# Side-chain changes in a minibinder against a PTS EIIA domain

The site on the PTS EIIA type-2 domain of the *Haemophilus influenzae* multiphosphoryl transfer protein posed a mixed chemical problem: a binder had to cover leucines and isoleucines while accommodating histidines and charges of both signs.

Target sequence: LELSESNIHLNANAIDKQQAIEMAVSALVQAGNVENGYLQGMLARELQTSTFLGNGIAIPHGTLDTRLMVKKTGVQVFQFPQGIEWGEGNIAYVVIGIAARSDEHLSLLRQLTHVLSDEDTAAKLAKITDVAEFCAILMGE

Starting 79-residue binder: QTEAEKRLKNLRVALRADSVIFELLRHILVGRGEAAKEKIAEIDKAMDEIDRYLSANLTPEETQRKLDDISRRLKALMQ

The binder met this surface mainly through its first helix. Each mutant was made from the best design so far, called the template. All structures and binding outcomes were computational estimates, not measurements.

## Leu24Ile

Leu24Ile appeared neutral for predicted binding and was not kept. On the first helix, leucine had rested against target His61 and Ile98. Isoleucine, which branches nearer the backbone, retained only His61, suggesting that the Ile98 contact was dispensable.

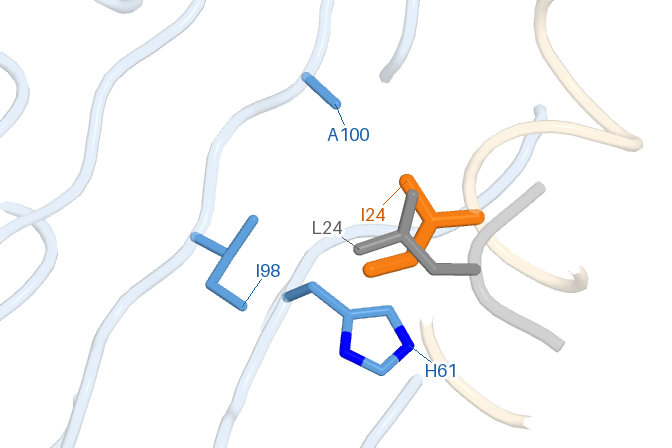
Leu24Ile beside target His61, Ile98 and Ala100, with the old side chain gray, the new one orange and target residues blue. Dashes in these pictures mark polar contacts in a single prediction; the text counts only contacts that most of the models share.

## Arg32Trp

The Arg32Trp mutant was predicted to outperform the template and replaced it. This loop residue gave up a salt bridge to target Asp103, and tryptophan found no stable partner. Binder Asp18 gained packing against target Arg110, but the contacts did not clearly explain the improvement.

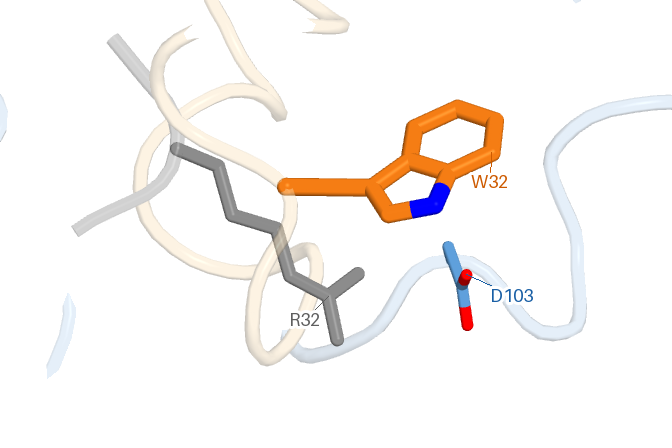
Arg32Trp beside target Asp103.

## Val13His, Ala17Gln and Asp18Gln

The set Val13His, Ala17Gln and Asp18Gln fell far below the template in predicted binding. The original first-helix residues had touched target Asn55, Ser117, Leu53 and His114, with Asp18 also bridging to target Arg110. The mutant could not be placed reliably; crowding or the lost charge may have been responsible.

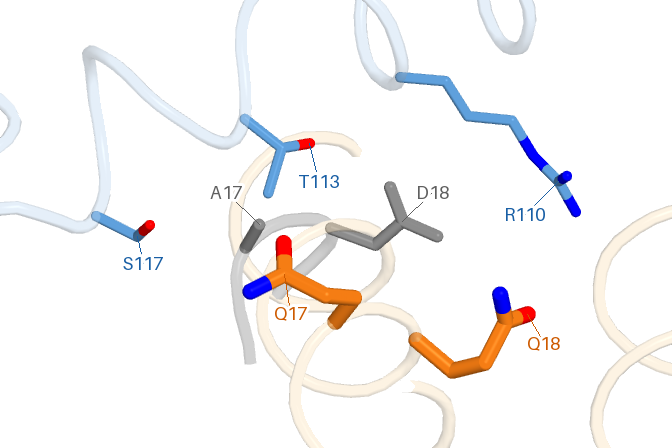
Asp18Gln and Ala17Gln with target Arg110, Thr113 and Ser117, the old binder overlaid on the new pose.

## Asn10Tyr, Ala14Leu and Leu25Trp

Modelled binding after Asn10Tyr, Ala14Leu and Leu25Trp was far worse than the template's. Asn10 had hydrogen-bonded to target Asp118, Ala14 had met target His114, and Leu25 had covered target Asp103 and Leu106. Each change added bulk to the contact face, possibly explaining why no dependable binding arrangement emerged.

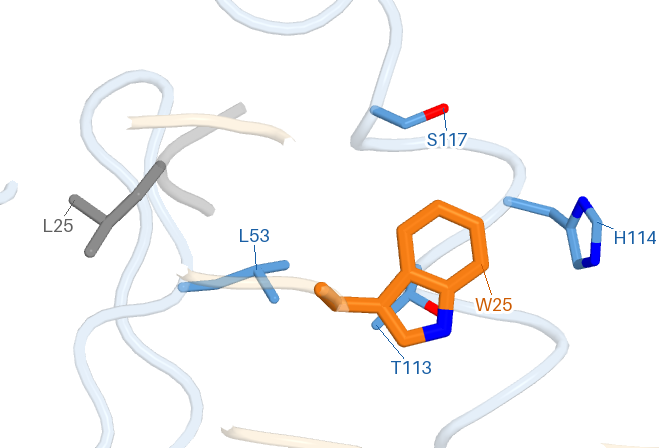
Leu25Trp with target Leu53, Thr113, His114 and Ser117, the old binder overlaid on the new pose.

## Ile21Gln

Ile21Gln appeared to weaken predicted binding severely, leaving the binder's placement uncertain. From the first helix, isoleucine had nestled against target Leu109, Arg110 and Thr113. Burying a polar amide there probably cost hydration without supplying replacement hydrogen bonds.

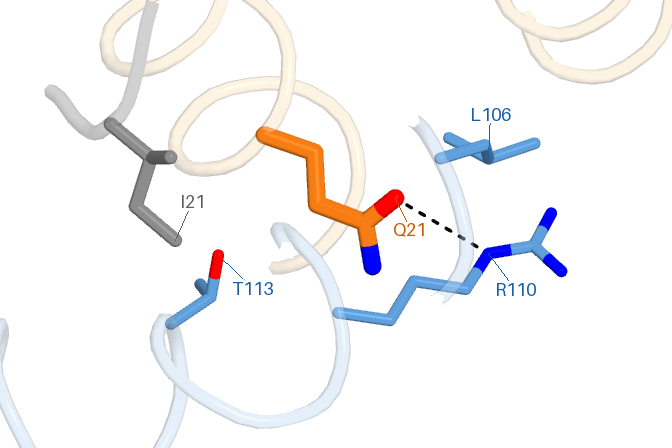
Ile21Gln with target Leu106, Arg110 and Thr113, the old binder overlaid on the new pose.

## Arg16Tyr, Phe22Thr and Leu25Met

The Arg16Tyr, Phe22Thr and Leu25Met mutant was predicted to underperform the template by a wide margin. Arg16 had hydrogen-bonded to the backbone of target Ser50 and Phe52, while Leu25 and, marginally, Phe22 had touched target Leu106. Tyrosine cannot reproduce arginine's array of donors, but the new geometry was unreliable and no change was isolated.

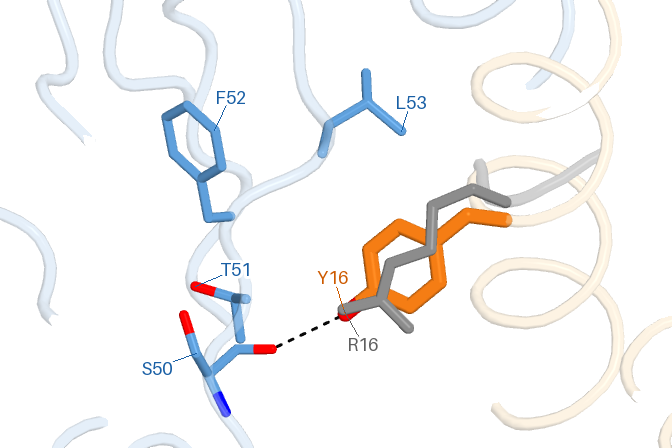
Arg16Tyr beside target Ser50, Thr51, Phe52 and Leu53.

## His27Trp, Leu29His and Met78Gln

Together, His27Trp, Leu29His and Met78Gln matched the template in computed binding and were not kept. Late in the first helix, Trp27 added target Thr63 to the existing Leu64 contact, and His29 added a hydrogen bond to target Asp103. On the third helix, Gln78 only grazed target Arg110, where methionine had packed. Gains and losses may have cancelled.

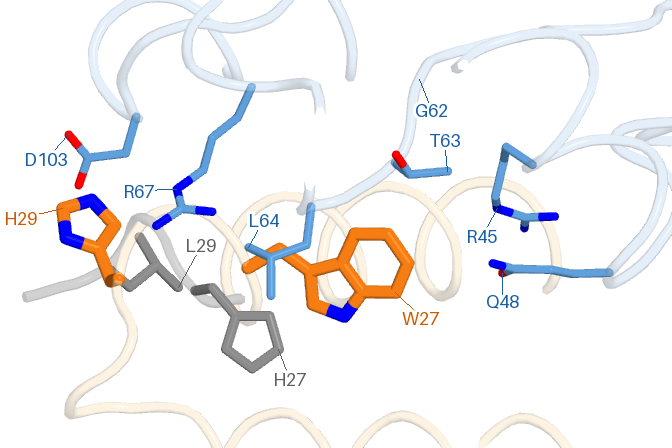
His27Trp and Leu29His among target residues including Thr63, Leu64 and Asp103.

## His27Tyr

Predicted binding after His27Tyr was on par with the template, which stayed unchanged. Tyrosine preserved the contact with target Leu64, and its backbone hydrogen-bonded to target Arg67. Binder Ile28 lost its packing against that arginine, perhaps offsetting the new bond.

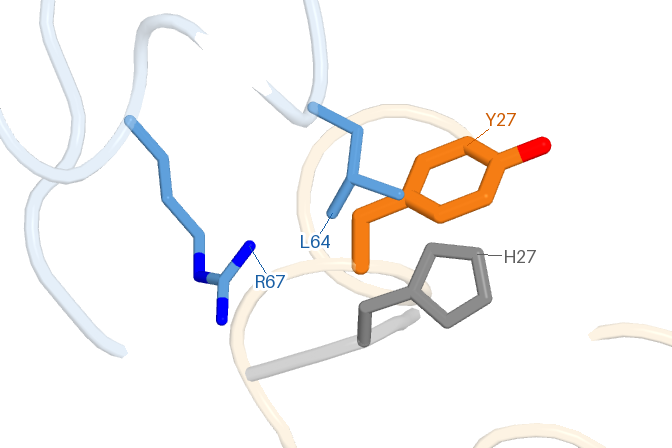
His27Tyr beside target Leu64 and Arg67.

## His27Trp

His27Trp alone probably hurt predicted binding. The indole again reached target Thr63 as well as Leu64, but binder Val20 and Ile28 lost contact with target Leu53 and Arg67, respectively. The larger ring may have gained local contact at the expense of the helix's overall fit.

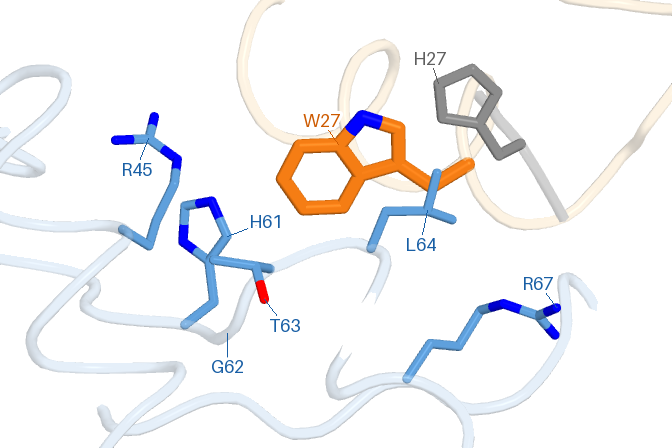
His27Trp among target residues including Thr63, Leu64 and Arg67.

## Ala14Phe

The Ala14Phe mutant underperformed the template in modelled binding. Alanine's methyl group had lain against target His114, whereas phenylalanine yielded no trustworthy complex. The first helix probably passed too close to the target here to admit a ring.

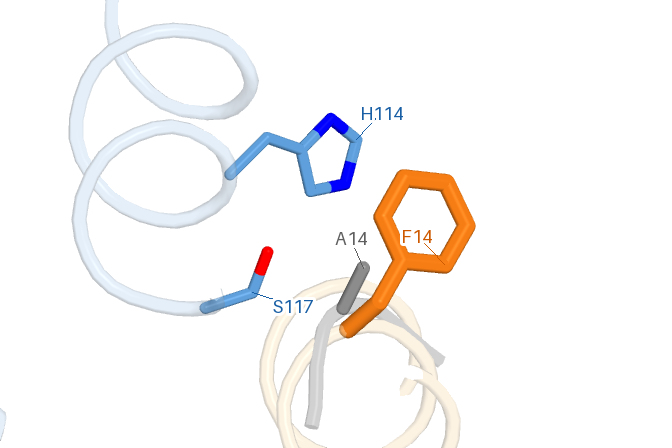
Ala14Phe beside target His114 and Ser117.

## Val13Leu

Val13Leu stood far below the template in predicted binding. Valine had fitted against target Asn55 and Ser117, and the mutant's orientation was unresolved. Because both side chains are hydrophobic, the loss suggested a restriction on length or shape.

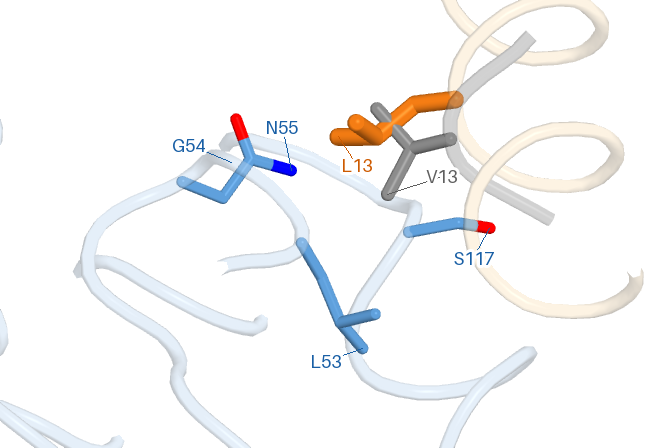
Val13Leu beside target Leu53, Gly54, Asn55 and Ser117.

## Asn10Arg, His27Val and Leu29Asn

Computed binding after Asn10Arg, His27Val and Leu29Asn was worse than the template's. The replaced residues had supplied a hydrogen bond to target Asp118 and packing against target Ser117, Leu64 and Asp103. Without a credible new arrangement, the cause remained unclear.

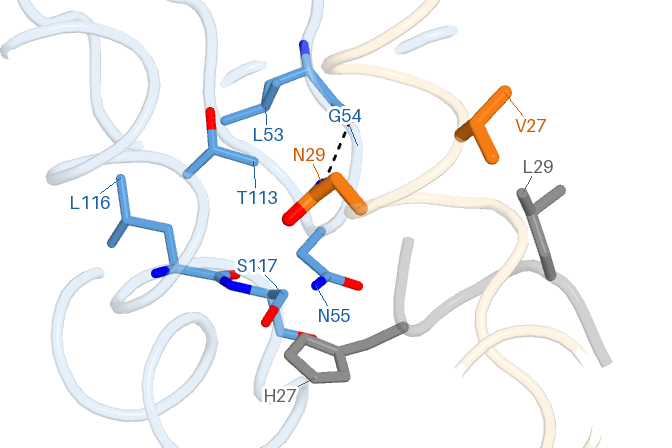
Leu29Asn and His27Val with target residues including Leu53, Thr113 and Leu116, the old binder overlaid on the new pose.

## Ala14Leu

Ala14Leu appeared to reduce predicted binding sharply. Alanine's contact with target His114 again gave way to an ill-defined complex. That aliphatic and aromatic replacements both fared poorly strengthened the inference that space was limiting.

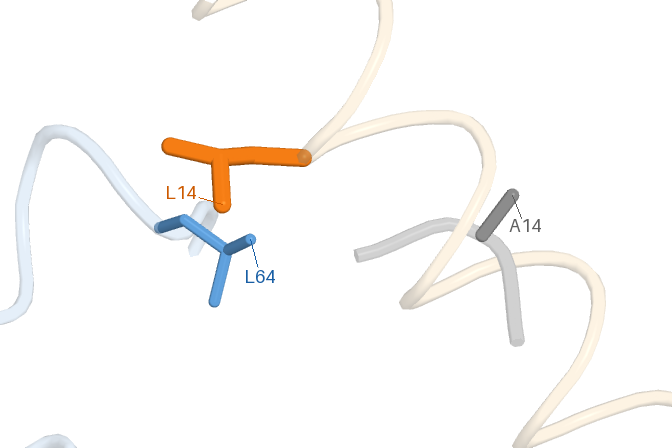
Ala14Leu with target Leu64, the old binder overlaid on the new pose.

## Asp18Glu, His27Gln and Ser55Lys

The Asp18Glu, His27Gln and Ser55Lys mutant was predicted to outperform the template greatly and succeeded it. Glu18 kept the salt bridge to target Arg110 but lost aspartate's contacts with target His114. Gln27 still lay against target Leu64, now also reaching Arg67 and hydrogen-bonding to the backbone of Gly62. Lys55, on the second helix, made no lasting contact, like the serine before it. Flexible polar side chains may have reached their partners more easily, although no single change could be credited.

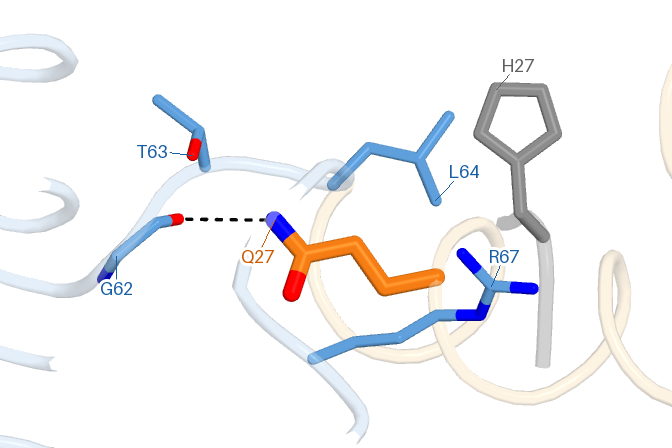
His27Gln beside target Gly62, Thr63, Leu64 and Arg67.

## Trp32Arg, Met47Arg and Lys75Glu

The set Trp32Arg, Met47Arg and Lys75Glu slightly exceeded the template in predicted binding and was carried forward. On the third helix, Glu75 formed a salt bridge with target Arg110, where lysine had presented a like charge. Conversely, Arg47 on the second helix brought positive charge near target Arg45, whereas methionine had made no persistent contact. The restored Arg32 only brushed target Arg101. Opposing electrostatic effects may explain the small net gain.

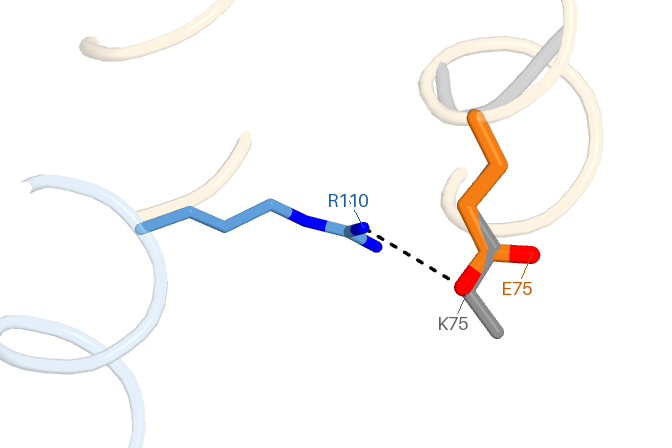
Lys75Glu beside target Arg110.

## Lys6Tyr, Gln27Glu and Val30Leu

Modelled binding after Lys6Tyr, Gln27Glu and Val30Leu was worse than the template's. Early in the first helix, Tyr6 exchanged a salt bridge with target Asp120 for packing and hydrogen bonds in that acidic patch. Glu27 bonded to the backbone of target Leu64 instead of Gly62, and both it and loop residue Leu30 lost target Arg67. The new contacts apparently did not repay these losses.

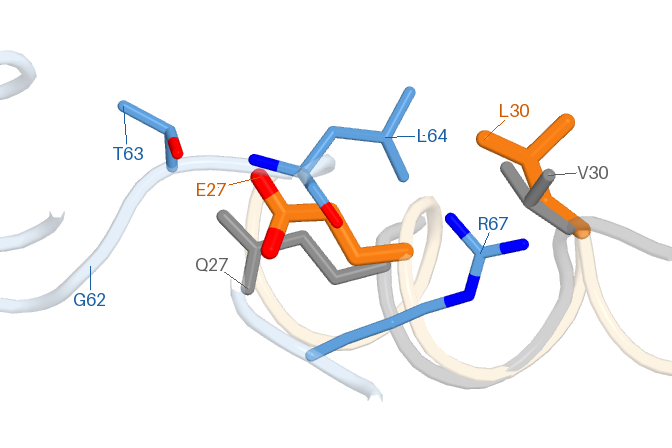
Gln27Glu and Val30Leu beside target Gly62, Thr63, Leu64 and Arg67.

## Val20Tyr

Val20Tyr appeared neutral for predicted binding and was not adopted. Midway along the first helix, tyrosine retained target Ile59 and His61, added Thr51 and Leu53, and hydrogen-bonded to the backbone of Ser50 and Phe52. Binder Asn10 and Ala17 lost packing, possibly balancing those additions.

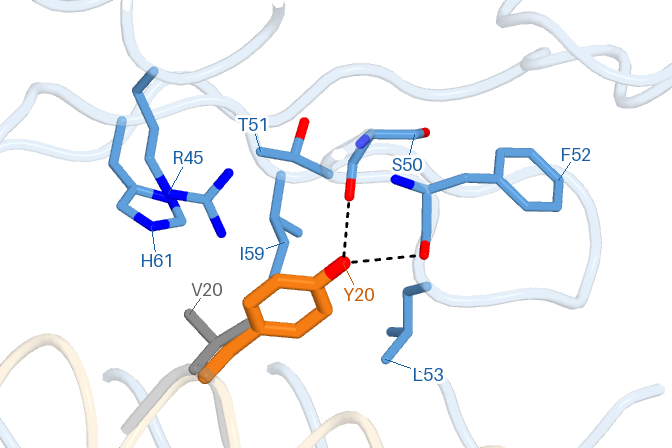
Val20Tyr among target residues including Ser50, Phe52, Ile59 and His61.

## Lys9Arg, Ile21Ala and Asp68Gln

The Lys9Arg, Ile21Ala and Asp68Gln mutant paralleled the template in computed binding and did not replace it. Arg9 preserved the salt bridge to target Glu119, and position 68 on the third helix remained outside the interface. Ala21 kept target Arg110 but lost Leu109. This suggested that a smaller nonpolar residue was easier to accommodate than glutamine, although the template and accompanying changes differed.

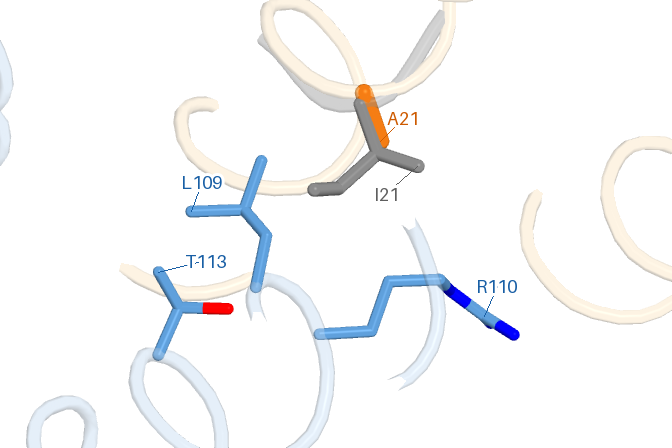
Ile21Ala beside target Leu109, Arg110 and Thr113.

## The final design and the target's preferences

The best design arose from Trp32Arg, Met47Arg and Lys75Glu. It differed from the start by Asp18Glu, His27Gln, Met47Arg, Ser55Lys and Lys75Glu, and had far better predicted binding and a confidently modelled interface.

Final sequence: QTEAEKRLKNLRVALRAESVIFELLRQILVGRGEAAKEKIAEIDKARDEIDRYLKANLTPEETQRKLDDISRRLEALMQ

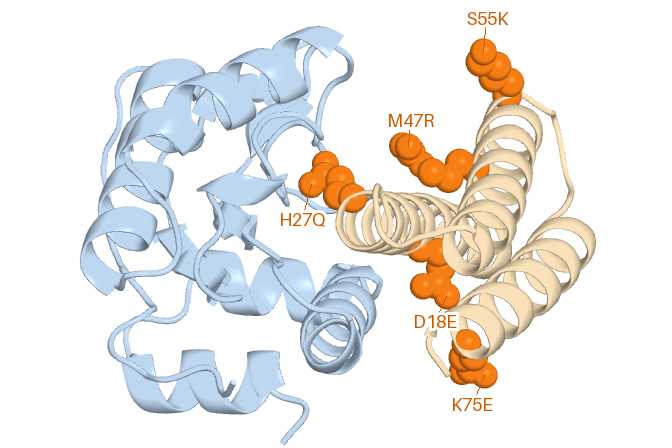
The final complex, with the target pale blue, the binder pale orange and side chains differing from the start as orange spheres.

The predictions favored a helix with compact residues at binder positions 13 and 14, and possibly 17, followed by a nonpolar face. Val20, Ile21, Leu24, Leu25 and Ile28 formed that face against target Ile59, His61, Leu106 and Leu109.

Around it, the favored design matched charges: binder Glu18 and Glu75 with target Arg110, binder Glu23 with target Arg45, and binder Lys6 and Lys9 with target Asp120 and Glu119. Binder Asn10, Arg16 and Gln27 supplied hydrogen bonds to the target backbone, although none of these polar contributions was isolated.

The predictions argued most directly against enlarging binder positions 13 and 14 or placing a polar amide at 21. Larger aromatic residues at 20 and 27 added contacts without improving expected binding.